# Substitutions in a minibinder against a bacterial PAAR motif-containing protein

Target, a bacterial PAAR motif-containing protein: MSDLVIIDGDQAMFMTAFGAAIVLVGPGKLSGTGKSTINGKKICLEGDEKKVEVPGCMYTTPQYIIPGIGTLKIDALGGDQTSKNVKDSGKGIILKGGQFTAKFEVQSPAKDPSVAPAPPQPDSTSSYSGQGNFITTNTKVKAD

Starting minibinder: QKFYEEFDEEDYEDFFDDEEFREIFEEFAEMVENGELSENFRKQLKKFLKFGLKEIKKRFKGNIELQRKMFIQVLKALIAYLKYIISQ

The two are predicted to dock like this:
Amino acid sequence: MSDLVIIDGDQAMFMTAFGAAIVLVGPGKLSGTGKSTINGKKICLEGDEKKVEVPGCMYTTPQYIIPGIGTLKIDALGGDQTSKNVKDSGKGIILKGGQFTAKFEVQSPAKDPSVAPAPPQPDSTSSYSGQGNFITTNTKVKAD
Amino acid sequence: QKFYEEFDEEDYEDFFDDEEFREIFEEFAEMVENGELSENFRKQLKKFLKFGLKEIKKRFKGNIELQRKMFIQVLKALIAYLKYIISQ
């Protein structure tokens, strides 16, 4: 299935729900490493998504209501988000597709204050899984 | 429109009897209105805060004072966060 090619400067958008957690998300930025260009922008290749990070995002869960902080990342591209027949530099090309799997890595845990007089208890979960999608300025060029 | 007008008044109406809550809520609201935050960020912030309030009311059902104290803690954390990102 063909779809729009993701290019340098395109955005990764994250859904707010990460399992039990809700995250105050922001957009990630793709940097393309392909040799081919579209509108003067390098195309994005498999592996380029691994460099996307959005640090400093707040999160909370039903149990840990005092917000914590963590980093948004792309965990895995969806099956419809890599080219099958066309490659650049020996790697598949990132396509818009549907959704990628996202990961939220906890850096400063949210806390549960309801255990008073004990100190607020930190969330022991190190990461939460979620989803996101790409937004591209490329409106014309597809690959498959 | 003011950020807090997008909330159901029933969600936090009972908290406004408290002076500390009014002061903290007003500080938060002014930062959101004056912080030159993008429309998308304001939308995400609204969803984030609404989720937190909903969980507080559910978890501490029947205890308005505790609900208010917990919501103040959330607002204080958000104020500190907003000061940081606005200064960047």

All structures and binding outcomes here were computed, and none was measured.

## Helix 3 against the target's loops

The first step, F51H in the binder's third helix, left predicted binding essentially unchanged. Phe51 had packed against target Ile22, Thr60, Thr61 and Pro62, whereas the smaller, more polar histidine kept only Ile22. Elsewhere, binder Leu78 gained a contact with target Met58, which may have offset the loss. The starting sequence remained the working design.

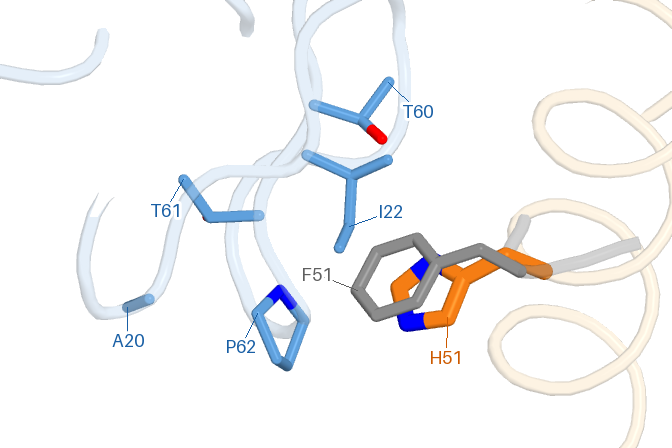
F51H near target Ile22, Thr60, Thr61 and Pro62, with the old side chain in gray, the new one in orange and target residues in blue. Here and below, any dashes link polar atoms that lie close in one sampled model; the text counts only contacts that most of the models share.

E55D, one turn along the same helix, reduced predicted binding. Binder Glu55 had rested against target Pro62, and the aspartate variant could not be placed on the target with confidence. Aspartate keeps the charge but is one methylene shorter, so the fit of the side chain against the proline probably mattered more than charge alone. Glu55 was retained.

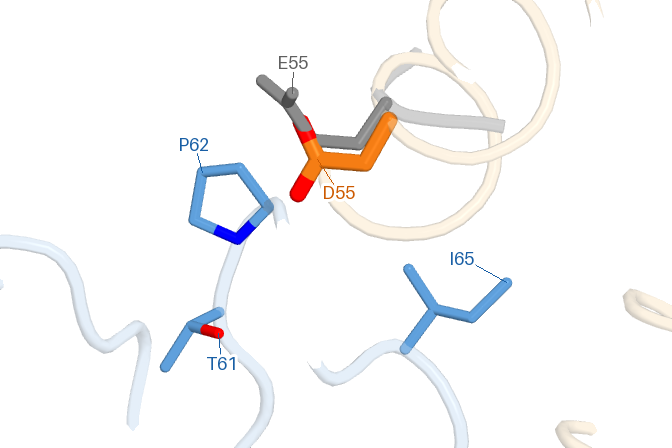
E55D beside target Thr61, Pro62 and Ile65.

F41V, near the start of helix 3, was also predicted to impair binding. The ring of binder Phe41 had packed on Leu24, in a hydrophobic loop of the target, and no reliable complex emerged with valine. Although nonpolar, valine may have been too short to cover that leucine, and it was not kept.

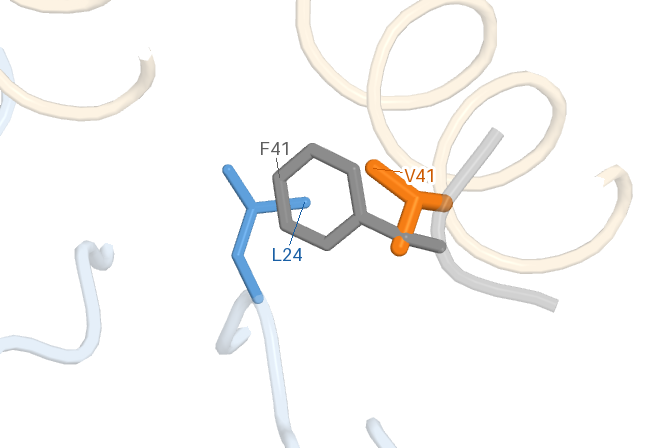
F41V next to target Leu24.

## Helix 4 against the Gly56–Met58 strand and Pro67

With Y81S in the binder's fourth helix, predicted binding was reduced. Tyr81 had hydrogen-bonded to the backbone of target Gly56 while packing on Met58. The variant's binding mode was uncertain, but serine has no ring to lay against the methionine and holds its hydroxyl much closer to the helix, so it probably could fill neither role. The tyrosine stayed.

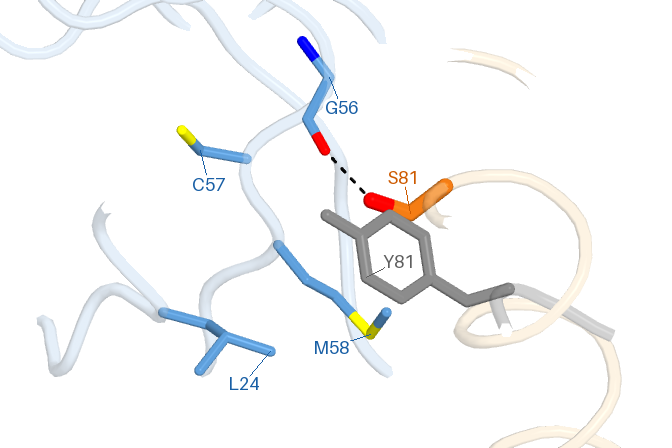
Y81S with target Leu24, Gly56, Cys57 and Met58.

The next step, V74P, was predicted to impair binding. Binder Val74 had made a nonpolar contact with target Pro67, and the proline variant had no dependable docked position. Proline lacks the amide hydrogen needed for helical hydrogen bonding, so it may have distorted helix 4 as well as altering that contact. The working design stayed as it was.

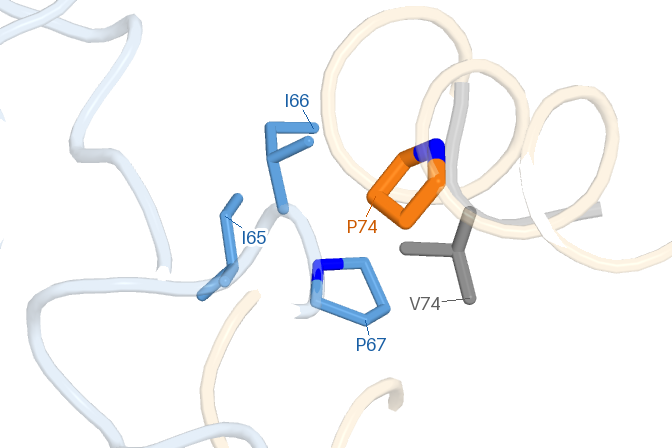
V74P, laid onto the earlier design's pose, near target Ile65, Ile66 and Pro67.

## The patch around target Leu24

L45I in helix 3 improved predicted binding. Binder Leu45 had packed on target Leu24, which the isoleucine only grazed, and binder Arg59 lost its hydrogen bond to target Ser114. These losses do not explain the gain. Branching nearer the backbone might have let neighboring side chains settle better, but that is conjecture. L45I entered the working design.

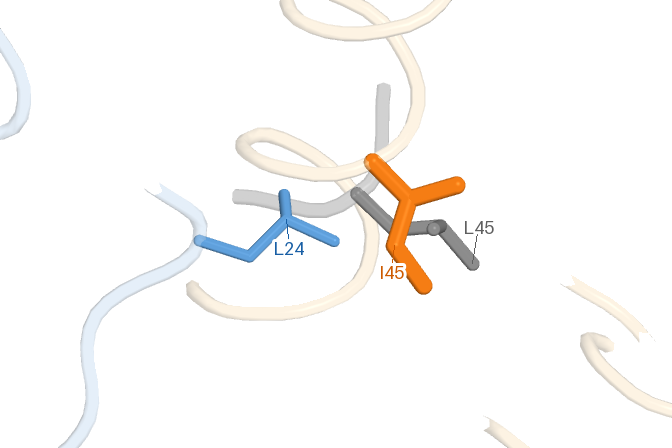
L45I beside target Leu24.

F48L, made on this new background, sharply reduced predicted binding. Binder Phe48 had occupied the middle of the interface, touching target Ile22, Leu24, Met58, Tyr59, Thr60 and Pro67. With leucine, the prediction did not settle on a trustworthy complex. A broad, flat ring probably bridged these separate stretches of the target in a way that a smaller aliphatic group could not, and Phe48 was kept.

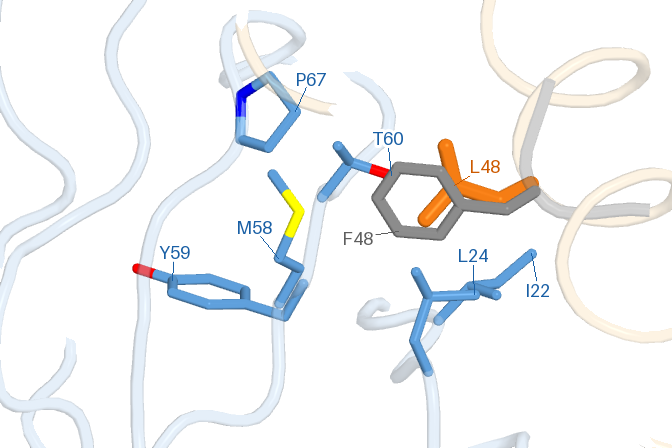
F48L among target Ile22, Leu24, Met58, Tyr59, Thr60 and Pro67.

## Helix 1

After Y12F, predicted binding was about the same. Neither tyrosine nor phenylalanine at this position in the binder's first helix made a persistent contact with the target, so the hydroxyl evidently added little to the modelled interface. The substitution was not carried forward.

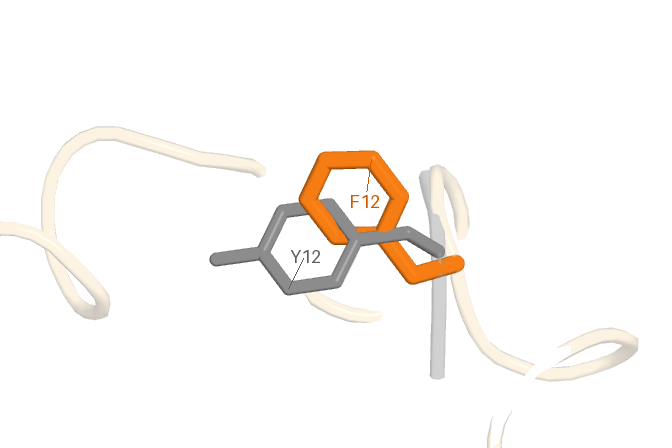
Y12F, with no target residue close enough to be drawn.

## The end of helix 3, near target Pro62 and Asp112

R59F was predicted to impair binding severely. Binder Arg59 had formed a salt bridge with target Asp112, hydrogen-bonded to the backbone of Pro62 and Gln63, and packed on Gln63. The phenylalanine variant yielded no credible pose. Its ring can neither pair with a carboxylate nor donate hydrogen bonds, which probably left these polar groups without a partner. It was discarded.

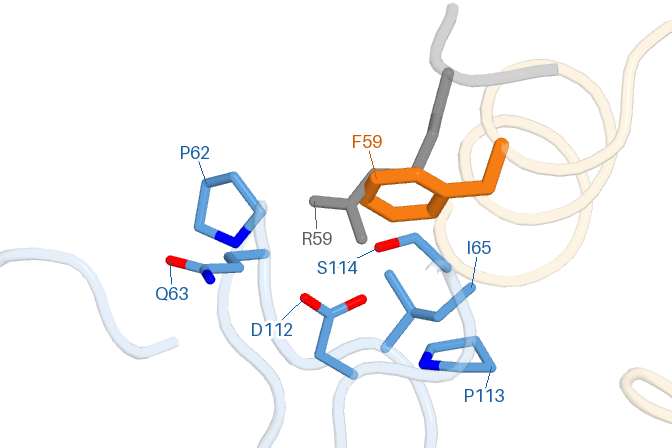
R59F facing target Pro62, Gln63, Asp112 and Ser114.

R59K, at the same position, improved predicted binding. Lysine preserved the salt bridge to target Asp112 and the packing on Gln63, and it added contacts with Ile65 and Ser114, although arginine's backbone hydrogen bonds were absent from this model. Together with the phenylalanine result, this suggested that the site favored a positive charge on a flexible chain, with the slimmer lysine perhaps fitting more closely. The working design now carried L45I and R59K.

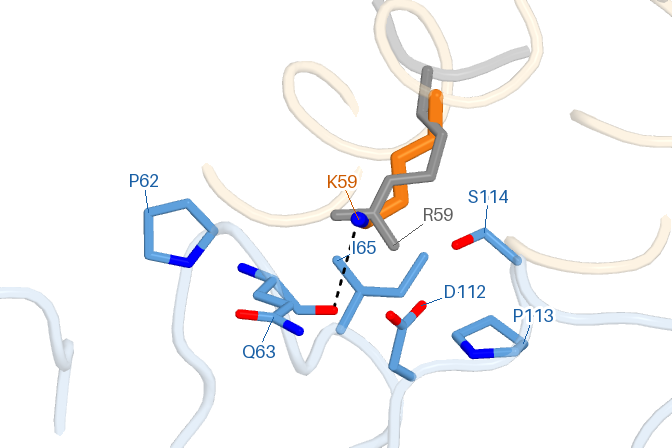
R59K with target Pro62, Gln63, Ile65, Asp112 and Ser114.

A large reduction in predicted binding followed E55W. The binder's glutamate had packed on target Pro62, while the tryptophan variant could not be docked reliably. Aromatic rings often stack well on proline, but the indole may have been too bulky here. Since the shorter aspartate had also fared worse, the position appeared to suit glutamate's length and flexibility, and Glu55 remained.

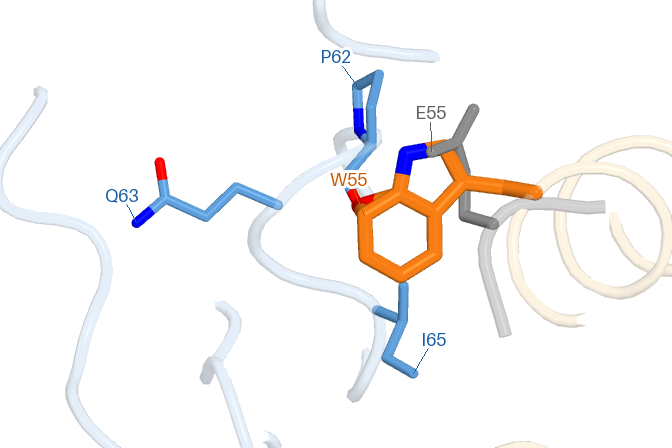
E55W near target Pro62, Gln63 and Ile65.

## Aromatic contacts with target Leu24 and its neighbors

F41R greatly reduced predicted binding. It replaced the binder ring that lay on target Leu24 with a long, charged side chain, and the resulting complex was too uncertain to interpret. Arginine has reach, but its guanidinium group is a poor partner for leucine. This result and the earlier one with valine pointed to a need for both size and nonpolar character, so Phe41 was preserved.

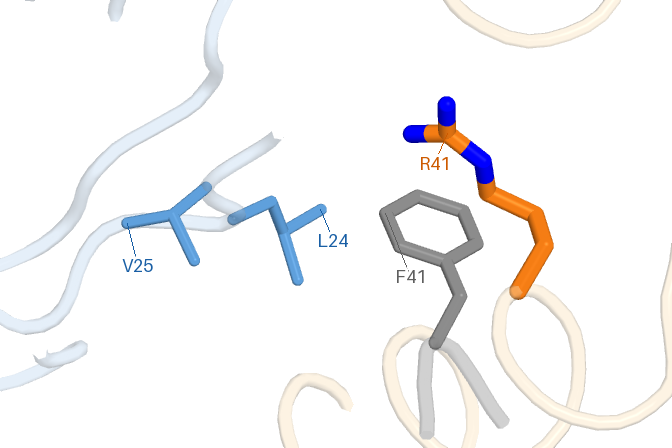
F41R beside target Leu24 and Val25.

F48I was likewise predicted to impair binding strongly. Binder Phe48 had spanned target Ile22, Leu24, Met58 to Thr60 and Pro67, whereas isoleucine gave no well-defined placement. As with leucine, hydrophobicity alone seemed insufficient without the ring's breadth. The working design was left unaltered.

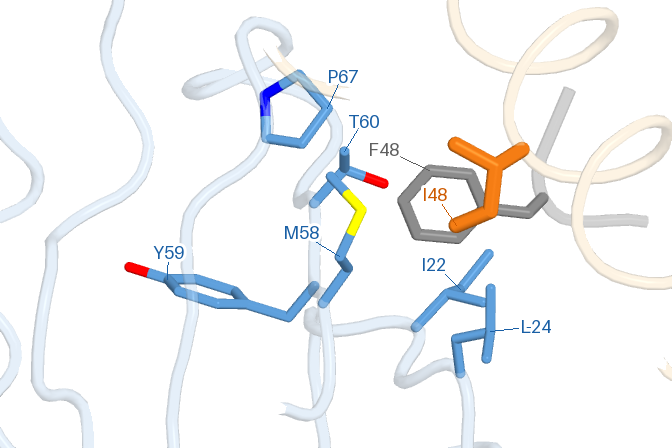
F48I among target Ile22, Leu24, Met58, Tyr59, Thr60 and Pro67.

## Helix 4 beside target Pro67

A77E improved predicted binding by a wide margin. Binder Ala77 had packed on target Pro67, and glutamate did the same, with no new salt bridge or hydrogen bond to the target. The contacts therefore did not account for the size of the gain. Glutamate's methylenes may have covered more of the proline while its carboxylate stayed in solvent. A77E joined L45I and R59K in the working design.

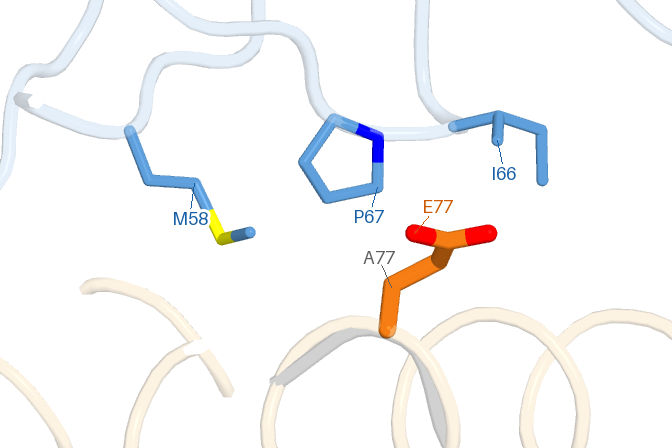
A77E near target Met58, Ile66 and Pro67.

## Helix 3 along the target's Ile22–Val25 loop

Predicted binding was reduced by Q44I. In the working design, binder Gln44 packed on target Thr16 and hydrogen-bonded to the backbone of Val25. Isoleucine packed on Thr16, Leu24 and Val25 but could not form that bond. Elsewhere, binder Lys47 gained packing on target Ile22 and binder Tyr81 on target Gly56, while binder Glu77 lost its contact with target Pro67. The added packing apparently did not make up for the lost interactions, and Gln44 was retained.

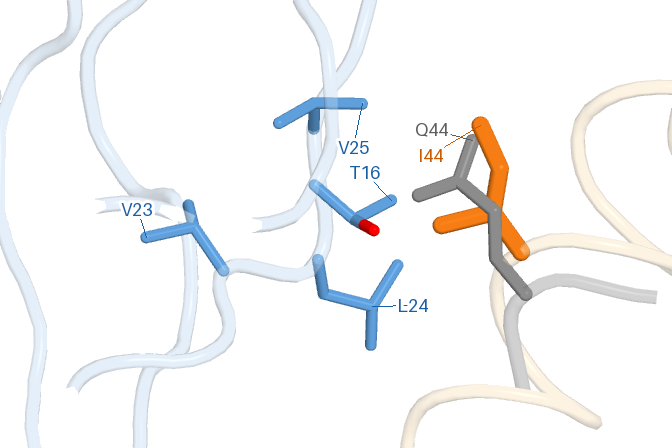
Q44I with target Thr16, Val23, Leu24 and Val25.

F48L, repeated with Lys59 and Glu77 now present, again reduced predicted binding, though less steeply than before. This time the binder held a defined position, in which Leu48 touched target Leu24 and Thr60 but lacked phenylalanine's contacts with Ile22, Met58, Tyr59 and Pro67. Contact with target Leu24 was also gained by binder Gln44 and lost by binder Tyr81. The intervening substitutions may have cushioned the loss of the ring, but phenylalanine was still preferred and stayed.

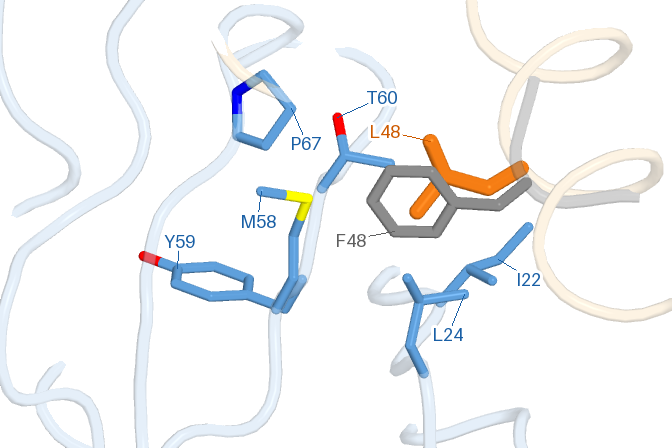
F48L on the later background, among target Ile22, Leu24, Met58, Tyr59, Thr60 and Pro67.

Q44W was predicted to impair binding heavily. Binder Gln44 had touched target Thr16 and bonded to the Val25 backbone, and the tryptophan variant produced no convincing complex. The rigid indole probably could not reproduce the amide's hydrogen bond and may have crowded the loop. Both hydrophobic replacements had thus fared worse than glutamine, which was kept.

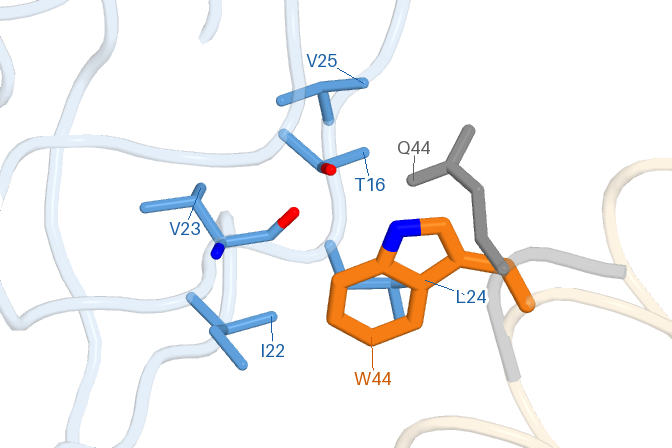
Q44W near target Thr16, Ile22, Leu24 and Val25.

## What the predictions favor against this target

The best design carried L45I, R59K and A77E. Its interface was modelled with confidence, and its predicted binding was greatly improved over the start.

Best design: QKFYEEFDEEDYEDFFDDEEFREIFEEFAEMVENGELSENFRKQIKKFLKFGLKEIKKKFKGNIELQRKMFIQVLKELIAYLKYIISQ

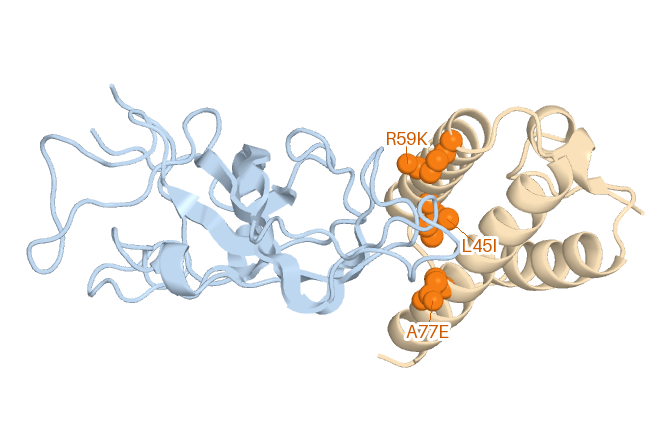
The whole final complex, with the target in pale blue, the binder in pale orange and the side chains that differ from the start as orange spheres.

The predictions favored a nonpolar, largely aromatic core presented by binder helices 3 and 4. Position 48 called for a broad ring across target Ile22, Leu24, Met58 to Thr60 and Pro67, and position 41 for a large hydrophobic group on Leu24. At position 81, tyrosine combined packing on target Met58 with hydrogen bonding to the strand's backbone. Binder Phe51 also lay on the target, although histidine served about equally well.

Around this core, the models preferred flexible polar side chains: glutamine at binder position 44 for the backbone of target Val25, glutamate at 55 and 77 against target Pro62 and Pro67, and a positive charge at 59, with lysine ahead of arginine, for target Asp112. Isoleucine was favored over leucine at 45, for reasons the contacts did not reveal.

The predictions argued against shrinking the aromatic residues at binder positions 41, 48 and 81, placing a positive charge at 41, shortening Glu55 or putting proline at 74 in helix 4. They also disfavored hydrophobic replacements at 44, 55 and 59, where bulky rings in place of polar side chains all caused large losses in predicted binding.